Reading a nanobody interface: single mutations against a DsbB-family protein

Target, a disulfide bond formation protein of the DsbB family from Campylobacter showae (possibly one domain of it): MEFYRPALLTIRAKKQYVLTLAKDPQSTYMYMITVPNERAKNLILIKVDSKDKMLSGETIVTSGLALKDKRDLKDYYVTAGDVAGGKFLAYSKNYNTLLVIDLAEAKVVDAYAMQQIGDISGMAIKGGSIYALAHKDGKVNVVELNNPLGE
Starting binder, a nanobody: QVQLVETGGGLVQAGGSLRLSCAASGRTFSRYNMAWFRQAPGTEREFVALIRLGGRTDYADSVKGRFVISRDNDKNMAYLQMNSLKSEDTAIYYCGATTKVIAVGDIPPSQYDYWGQGTQVTVSS

Predicted starting complex, target first:
């Protein structure tokens, strides 16, 4: 008899509100973006094998050459994202920017400014579209955006 | 960081066709959503057509079925094929560009960072 059964995995995360969970539909992997403590300047890519229910990786996300400014990745404040085509598309609240993180290298390989649609709390990628859960003016809208990586 | 130059405008009879071209200078053309807007005297600039990153297109209701937007990333060109032209299509046509991820169906001019000088299209009846 199990006394604690809702948790698949327990990860210590502190303070900075950077958690999004995405399932790769083409593998058994799930991915998360976190900030592990208040002093960290980095984002962490956490990889979990849902089949084995085990932590498969915990990797510092690097900015690569795609980001020209010298912002710390923590300061982007990722609030939503999804996985498709070997990439994690992560929304930055602080800069209203969609980060493209390569899953294999844990590296930001591209970034796109976004139209201002409100506070985004959720995302889903389907083909050539991104569906975002956007909070604006006391309303919650599902907004369809173009997927910059194509279908 | 991109310069846009429209060409292909001119005088055409109603029912005729015209193809506008937007030449972009700069190294990152493939990163731009490309749009056509138009402005008749005494009016605000209005949306005509958009080809997004990823290839999705959108059209104003007034031009659907008559106009076709396309792009050639190898040549840094966007095109507007205008068929079955009407006198109300008379306007200065502007090419606009932005690298933003933008909402489907929300096409305000304020989302575009770069504009060409415009090309006049005049449709005679």
């Amino acid at each position: 008899m199990e006394f604690y059964r809702p948790a698949l995995l327990t990860i210590r995360a502190k303070k900075q509100y950077v958690l999004t969970l995405a399932k790769d539909p083409q593998s058994t992997y799930m991915y998360m973006i976190t900030v592990p403590n208040e002093r960290a300047k980095n984002l962490i890519l956490i990889k979990v094998d849902s089949k084995d229910k085990m932590l498969s990786g915990e990797t510092i996300v690097t900015s690569g050459l795609a980001l020209k400014d010298k912002r710390d990745l923590k300061d982007y404040y990722v609030t939503a994202g999804d996985v498709a085509g070997g990439k994690f598309l992560a929304y930055s609240k602080n800069y209203n920017t969609l980060l493209v993180i390569d899953l294999a290298e844990a590296k930001v390989v591209d970034a796109y400014a976004m139209q201002q649609i409100g506070d985004i709390s959720g995302m889903a990628i389907k083909g050539g579209s991104i569906y975002a859960l956007a909070h604006k003016d006391g309303k919650v809208n599902v907004v369809e955006l173009n997927n910059p990586l194509g279908e | 960081q991109v310069q846009l130059v429209e060409t292909g405008g001119g005088l055409v009879q109603a029912g005729g066709s015209l193809r506008l071209s937007c030449a972009a200078s700069g190294r990152t053309f493939s990163r731009y959503n490309m749009a056509w807007f138009r402005q008749a005297p005494g009016t605000e600039r209005e949306f005509v057509a958009l080809i997004r990153l990823g290839g999705r297109t959108d059209y104003a209701d007034s031009v659907k079925g008559r106009f076709v937007i396309s792009r050639d990333n190898d040549k840094n060109m966007a095109y507007l094929q205008m068929n079955s032209l009407k006198s109300e299509d008379t306007a200065i046509y502007y090419c606009g560009a932005t690298t933003k991820v933008i909402a489907v169906g929300d096409i305000p001019p304020s989302q575009y960072d770069y504009w060409g000088q415009g090309t006049q299209v005049t449709v005679s009846s």

Structures and effects alike are computed, the effects from interface scores, and nothing here is measured by experiment. Residues are numbered sequentially along each chain, not by an antibody scheme.

The modelled site on the target combines strand residues Asp110 to Ala113 and Glu144 to Asn146 with loop residues such as Met114, Gln115 and Pro148. It offers acidic side chains, greasy surface and exposed backbone. In the starting binder, CDR1 places Arg31 in a salt bridge with target Asp110. CDR2 contributes Arg52, Leu53 and Arg56. CDR3 lies along the target strands, with backbone hydrogen bonds from Val101, Ile102, Ala103 and Val104, while the Val101 side chain sits among Tyr112, Met114, Leu145, Asn146 and Pro148. Each candidate below changes the best design so far, called the baseline.

1. The first candidate carries the mutation Arg56 to Tyr in CDR2. In the baseline, Arg56 forms a salt bridge with target Glu144. The candidate ranks far worse, and the baseline stays. The model finds no pose it trusts for Tyr56, so its contacts cannot be read. A likely factor is charge: tyrosine is large and aromatic but cannot replace arginine's positive charge opposite a glutamate.

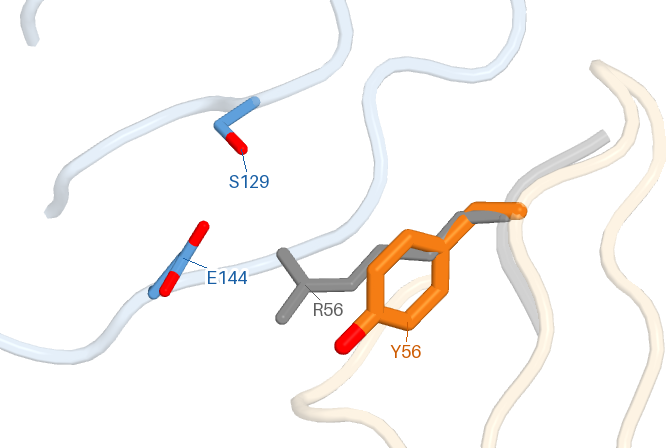
Arg56 to Tyr, laid onto the earlier design's pose, with target Ser129 and Glu144; the old side chain is gray, the new one orange and the target's residues blue. Only one of the repeated predictions is pictured each time, with dashes for its possible hydrogen bonds; some don't hold up in repeat predictions, and the text doesn't count them.

2. Next comes Gly54 to Asn, also in CDR2. Gly54 only grazes target Asn147, Pro148 and Gly150. Computed binding is essentially unchanged, so the baseline is kept. The Asn54 side chain gains a hydrogen bond to the backbone of Gly128, but Leu53 loses Tyr112, Val101 loses Asn146 and Asp106 loses its hydrogen bond to Gln115. The gain and the losses may roughly cancel.

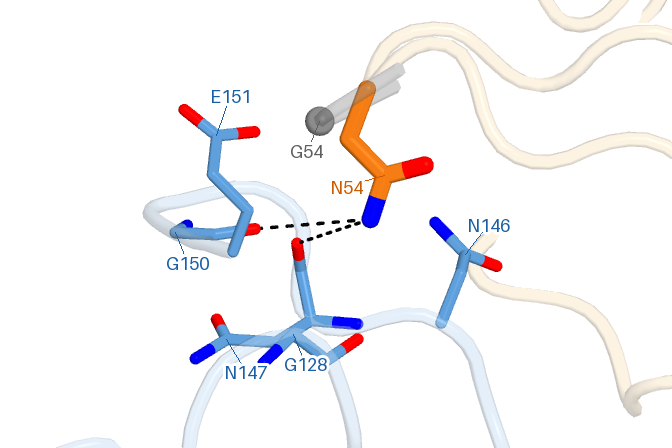
Gly54 to Asn, with target Gly128, Asn146, Asn147, Gly150 and Glu151.

3. In CDR3, the mutation is Ala103 to Pro. The backbone of Ala103 hydrogen-bonds to target Gln115. This candidate ranks worse and is set aside. Pro103 lies against Gln115, Val143 and Leu145, but the backbone hydrogen bond is gone, as are Val101's contact with Asn146 and Asp106's bond to Gln115. Proline's rigid ring probably suits this stretch of backbone poorly.

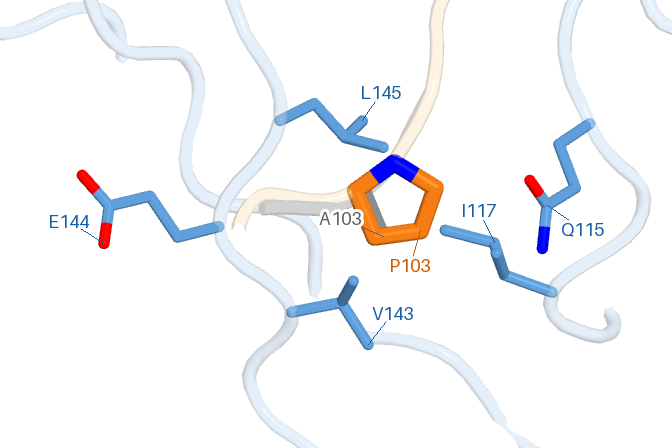
Ala103 to Pro, with target Gln115, Ile117, Val143, Glu144 and Leu145.

4. One position along, Val104 becomes Ile. Val104 pairs with target Glu144 through its backbone and rests its side chain on the same residue. The ranking hardly moves, and the baseline remains. Ile104 keeps both contacts, while Val101 loses Asn146. The extra carbon reaches no new target residue, which may be why so little changes.

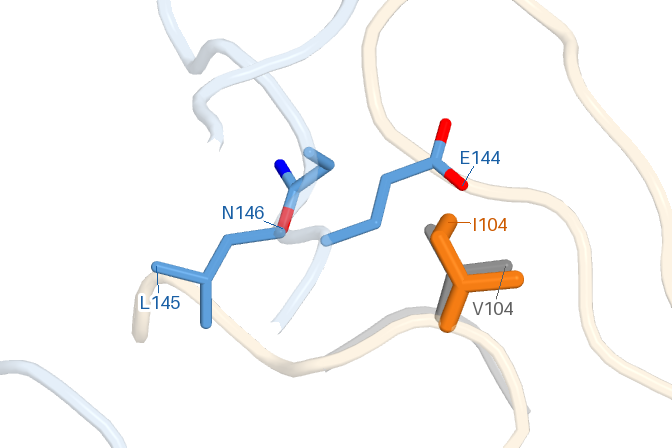
Val104 to Ile, with target Glu144, Leu145 and Asn146.

5. Back in CDR2, the mutation is Leu53 to Thr. Leu53 covers target Tyr112 and Pro148. Computed binding stays level, and the baseline is not replaced. Thr53 has only a light touch on Asn146 and Pro148, and two CDR3 contacts disappear: Val101 with Asn146, and Asp106 with Gln115. The smaller, more polar side chain gives up greasy contact, yet the prediction shows little cost, which suggests that Leu53 contributes modestly here.

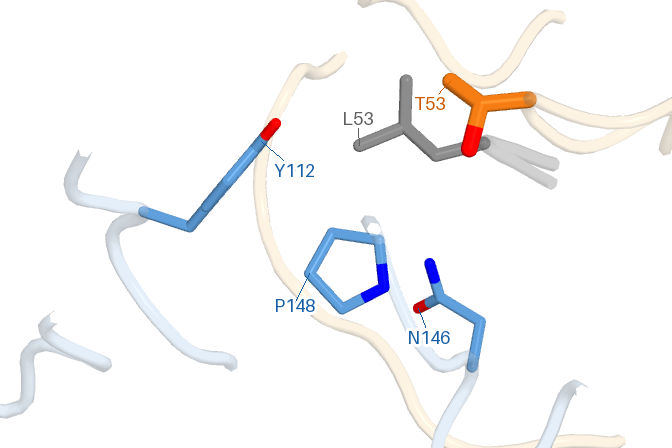
Leu53 to Thr, with target Tyr112, Asn146 and Pro148.

6. The mutation Val101 to Thr goes to the centre of CDR3. The Val101 side chain touches Tyr112, Met114, Leu145, Asn146 and Pro148, and its backbone pairs with Ala113 and Gln115. The candidate ranks far worse, leaving the baseline in place. No reliable pose emerges, so the new contacts are unknown. Threonine is close to valine in size, so the likelier problem is its polar hydroxyl in a largely greasy setting.

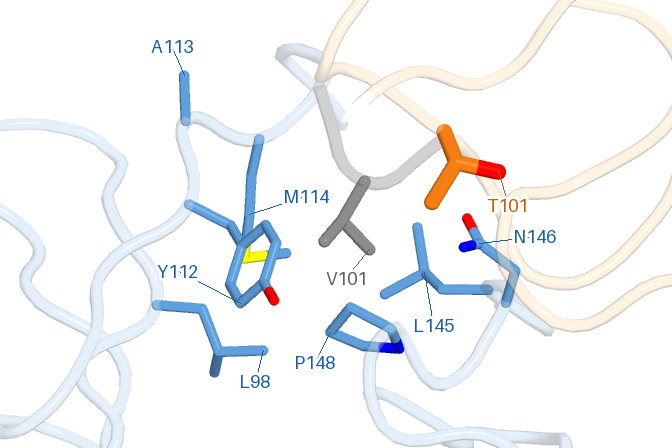
Val101 to Thr, laid onto the earlier design's pose, with target Leu98, Tyr112, Ala113, Met114, Leu145, Asn146 and Pro148.

7. Arg56 is changed once more, this time to Gly, which removes the side chain that bridges to Glu144. Computed binding goes down, and the mutation is dropped. Gly56 makes no lasting contact with the target, and Val101's contact with Asn146 and Asp106's bond to Gln115 are lost too. The result fits a useful role for the arginine's charge and reach, though the other losses may add to it.

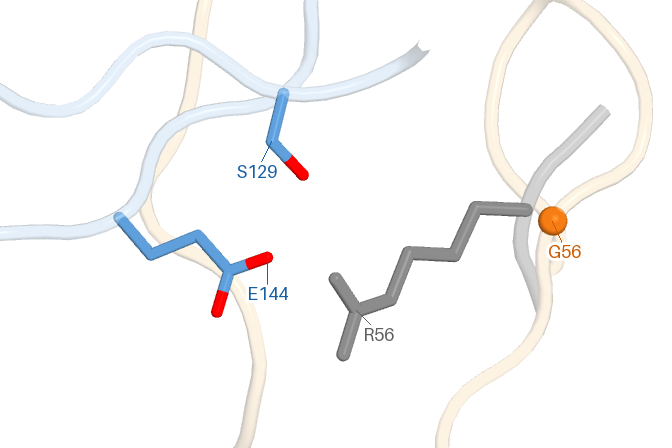
Arg56 to Gly, with target Ser129 and Glu144.

8. In CDR1, Arg31 is mutated to Asp. Arg31 holds a salt bridge with target Asp110, a side-chain hydrogen bond to the backbone of Ala111, and contact with Tyr112. Computed binding drops sharply, so the baseline stands. The model settles on no dependable placement for Asp31. Charge offers a plain explanation: an attraction becomes a meeting of two negative side chains.

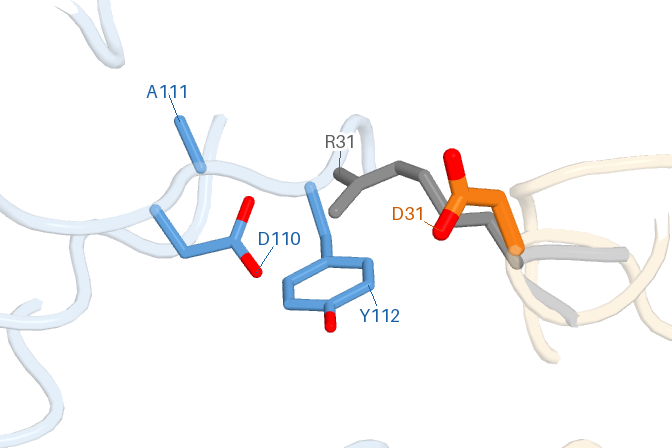
Arg31 to Asp, laid onto the earlier design's pose, with target Asp110, Ala111 and Tyr112.

9. Asp106 to Gly alters the far part of CDR3, where Asp106 hydrogen-bonds to target Gln115. The candidate ranks worse and goes no further. Gly106 has no stable contact with the target. Losing the hydrogen bond may contribute, but candidates 2 and 5 lose it as well without falling in rank, so the contacts leave part of this result unexplained.

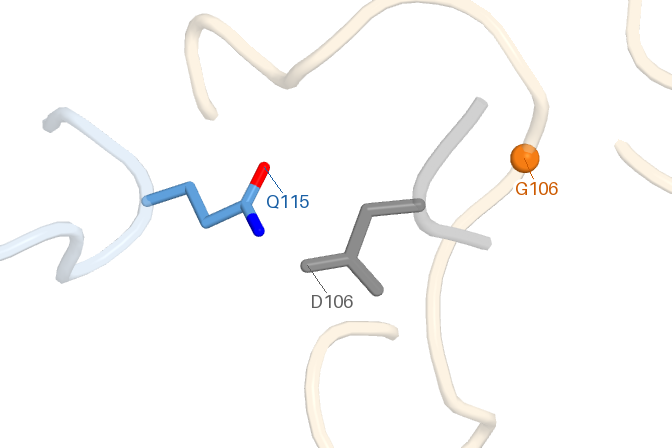
Asp106 to Gly, with target Gln115.

10. Ala103, whose backbone bonds to Gln115, is now replaced by Phe. This ranks far worse, and the baseline is unchanged. The pose is too uncertain to read any contacts for Phe103. Size is the probable issue: a large aromatic ring takes the place of a single methyl group in a closely packed part of CDR3.

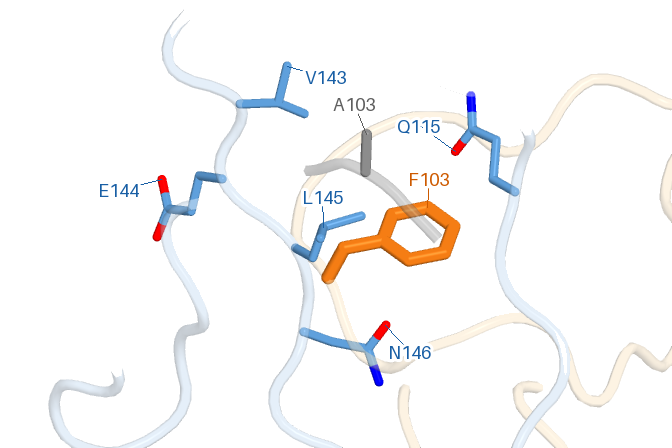
Ala103 to Phe, laid onto the earlier design's pose, with target Gln115, Val143, Glu144, Leu145 and Asn146.

11. Arg56 to Ile tests a greasy side chain where arginine bridges to Glu144. The candidate ranks worse and is not adopted. Ile56 rests against Gly128, while Val101 loses Asn146 and Asp106 loses Gln115. Ile56 does find a contact, but it cannot pair with the glutamate's charge, which probably matters more.

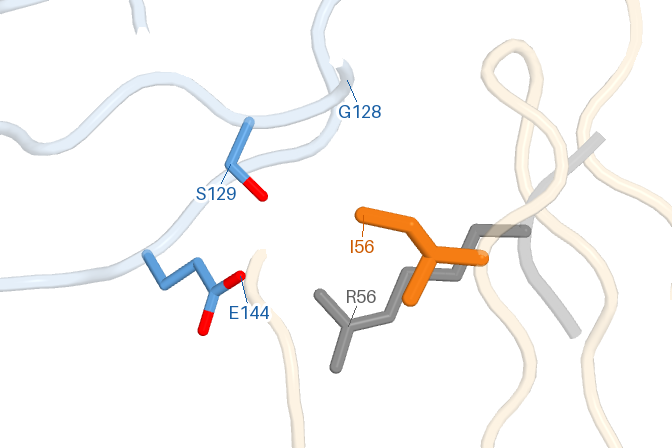
Arg56 to Ile, with target Gly128, Ser129 and Glu144.

12. The mutation Tyr112 to Phe lies at the end of CDR3. This is the binder's own Tyr112, not the target residue of the same number, and it has no lasting contact with the target. Computed binding goes up, and the candidate becomes the new baseline. Phe112 does not touch the target either, and the model even loses Val101's contact with Asn146 and Ile102's backbone hydrogen bonds to Asn146. The contacts do not explain the gain.

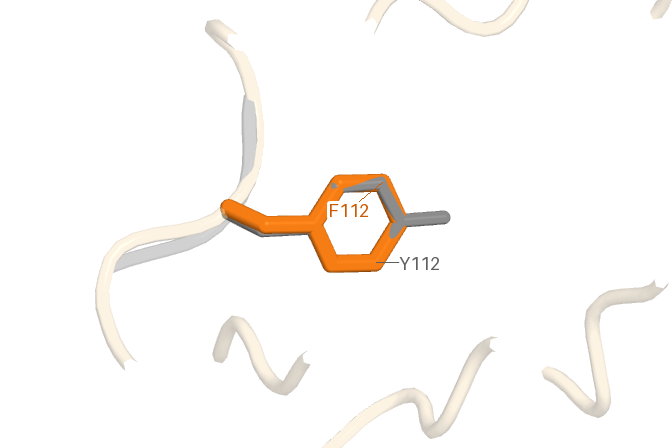
Tyr112 to Phe in the binder, with no target residue close enough to be drawn.

13. Val101 to Thr is now made on the Phe112 baseline, where Val101 touches Tyr112, Met114, Leu145 and Pro148 and keeps its backbone pairing. It ranks far worse, and the Phe112 design stays as baseline. This time the pose is readable. Thr101 retains the backbone bonds to Ala113 and Gln115 and touches Met114, Leu145 and Asn146, but loses Tyr112 and Pro148. Leu53 also loses a backbone hydrogen bond to Asn146. With the pairing intact, the polar side chain is the likelier cause.

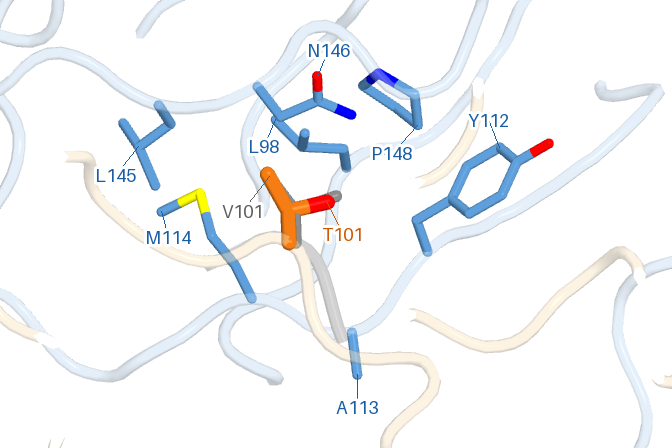
Val101 to Thr on the newer baseline, with target Leu98, Tyr112, Ala113, Met114, Leu145, Asn146 and Pro148.

14. In CDR2, Arg52 becomes Leu. Arg52 both hydrogen-bonds to and lies against target Asn146. Computed binding falls, and the baseline holds. Leu52 still touches Asn146 but cannot hydrogen-bond through its side chain. Ile102 regains its backbone bonds to Asn146, whereas Leu53 loses Tyr112 and its own backbone bond to Asn146. Losing a polar partner for the asparagine is a reasonable explanation.

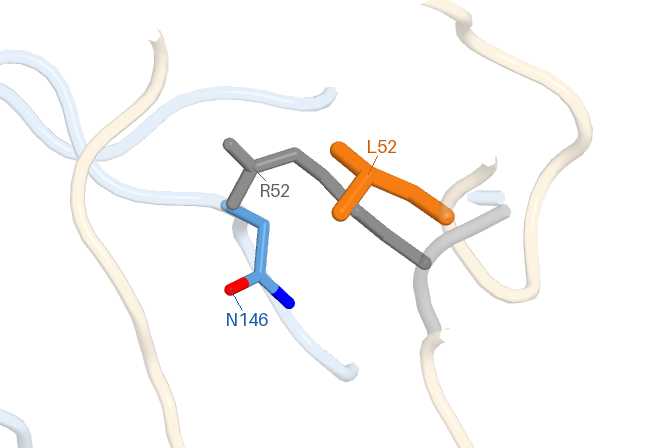
Arg52 to Leu, with target Asn146.

15. Val104 is changed to Leu. Val104 pairs with Glu144 through its backbone and touches that residue alone. The candidate ranks far better and becomes the new baseline. Leu104 keeps the pairing and extends its contact to Leu145 and Asn146. Around it, Arg52 gains a hydrogen bond to the backbone of Gly128, and Arg56 contacts Gly128 and bonds to the backbone of Glu151. Arg56 gives up a bond to Ser129, and Leu53 loses Tyr112 and Asn146. The wider greasy contact probably helps, alongside the rearranged arginines.

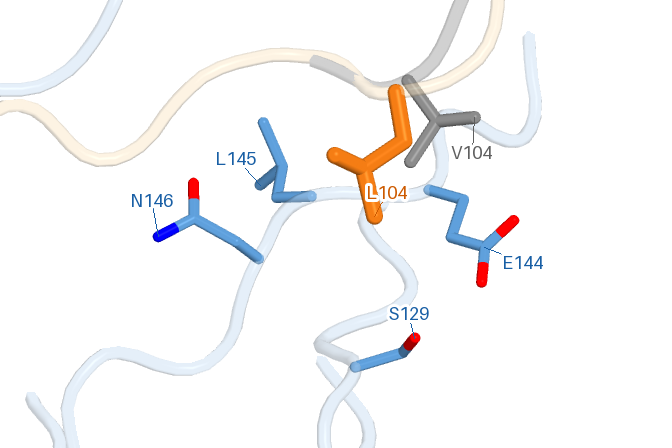
Val104 to Leu, with target Ser129, Glu144, Leu145 and Asn146.

16. Arg56 to Lys follows on this baseline, where Arg56 touches Gly128 and Glu151 and hydrogen-bonds to the backbone of Glu151. The ranking is practically level, so the arginine stays. Lys56 keeps Gly128 but loses Glu151. Arg52 gains a hydrogen bond to Ser129, and Val101 loses Tyr112. Lysine preserves the positive charge and much of the length, which may be why the change is tolerated.

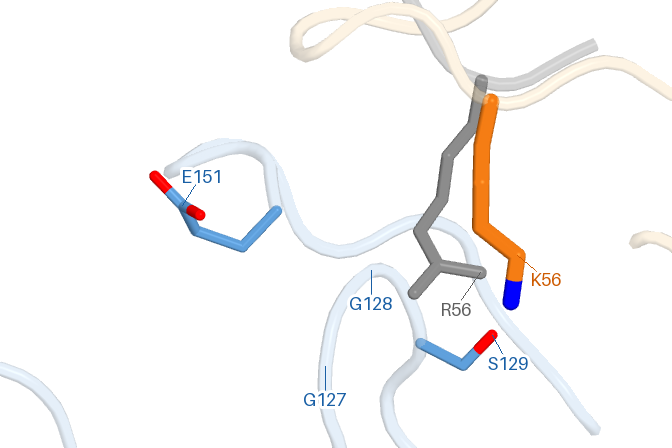
Arg56 to Lys, with target Gly127, Gly128, Ser129 and Glu151.

17. Late in CDR3, Gln111 is mutated to Glu. Gln111 lies against target Gln115. The candidate ranks far worse and is rejected. Glu111 still touches Gln115, but Arg56 loses its contacts with Glu151. The main difference is an added negative charge with no positive target partner in the model, a plausible but unproven cause of so large a drop.

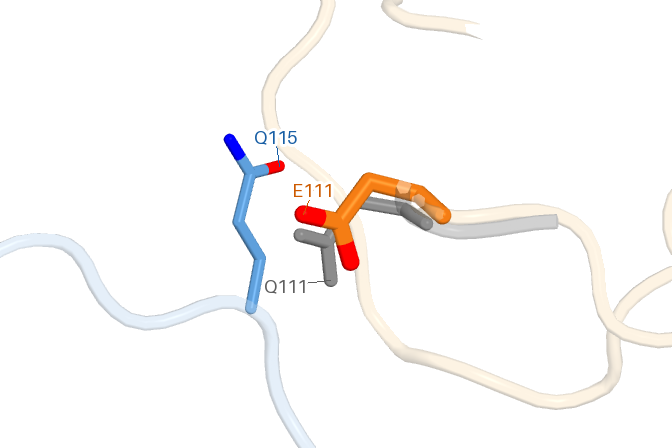
Gln111 to Glu, with target Gln115.

18. Leu53 to Asn returns to CDR2, where Leu53 now touches only Pro148. Computed binding goes up, and Asn53 joins the baseline. Its side chain forms a hydrogen bond to the backbone of Pro148. A polar group that meets exposed backbone may be worth more here than a small greasy contact.

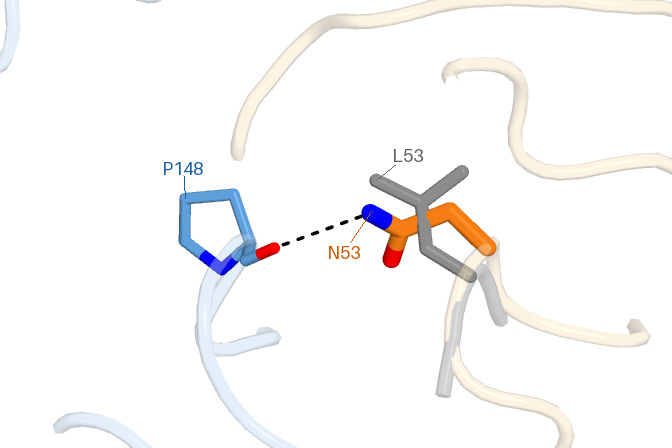
Leu53 to Asn, with target Pro148.

The last baseline is also the best design overall. It carries Leu53 to Asn, Val104 to Leu and Tyr112 to Phe, and it ranks far better than the start: QVQLVETGGGLVQAGGSLRLSCAASGRTFSRYNMAWFRQAPGTEREFVALIRNGGRTDYADSVKGRFVISRDNDKNMAYLQMNSLKSEDTAIYYCGATTKVIALGDIPPSQFDYWGQGTQVTVSS

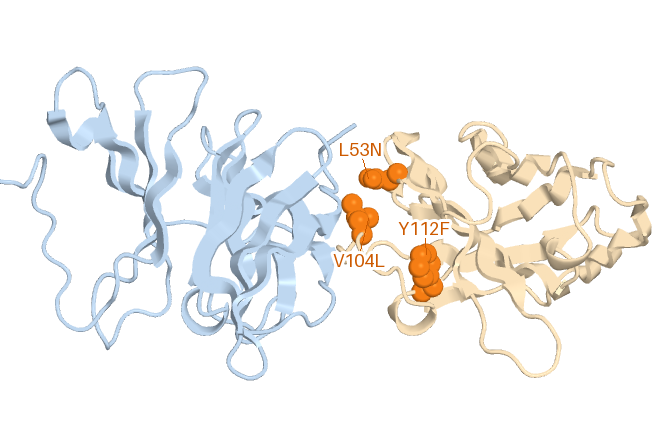
The whole final complex, with the target pale blue, the binder pale orange and the side chains that differ from the start shown as orange spheres.

What does this target want from a binder? The predictions favor a CDR3 that pairs with the target strands through its backbone and offers well-fitted greasy side chains. Position 101 needs valine rather than threonine, a preference seen on two baselines. Position 104 favors leucine, which reaches Leu145 and Asn146; isoleucine brought no gain on the earlier baseline. Position 103 is best kept as small alanine, since both proline and phenylalanine rank lower.

Around this core, positive charge suits the acidic parts of the site. Arg31 answers Asp110, and aspartate there is strongly disfavored. Position 56 wants a long, positive side chain: lysine matches arginine, while tyrosine, glycine and isoleucine all rank lower. Arg52 is preferred to leucine, probably for its hydrogen bonding.

Position 53 is more forgiving. Threonine is neutral on the first baseline, and asparagine helps on a later one, where it reaches the backbone of Pro148. Asparagine at position 54 is also neutral. At position 111, glutamine is much preferred to glutamate. Asp106 is preferred to glycine, although the final model shows it making no lasting target contact. Phenylalanine at position 112 is favored for reasons the contacts do not reveal.

In short, the predictions advise against negative charge at positions 31 and 111, polarity at 101, bulk at 103, and the loss of positive charge at 56.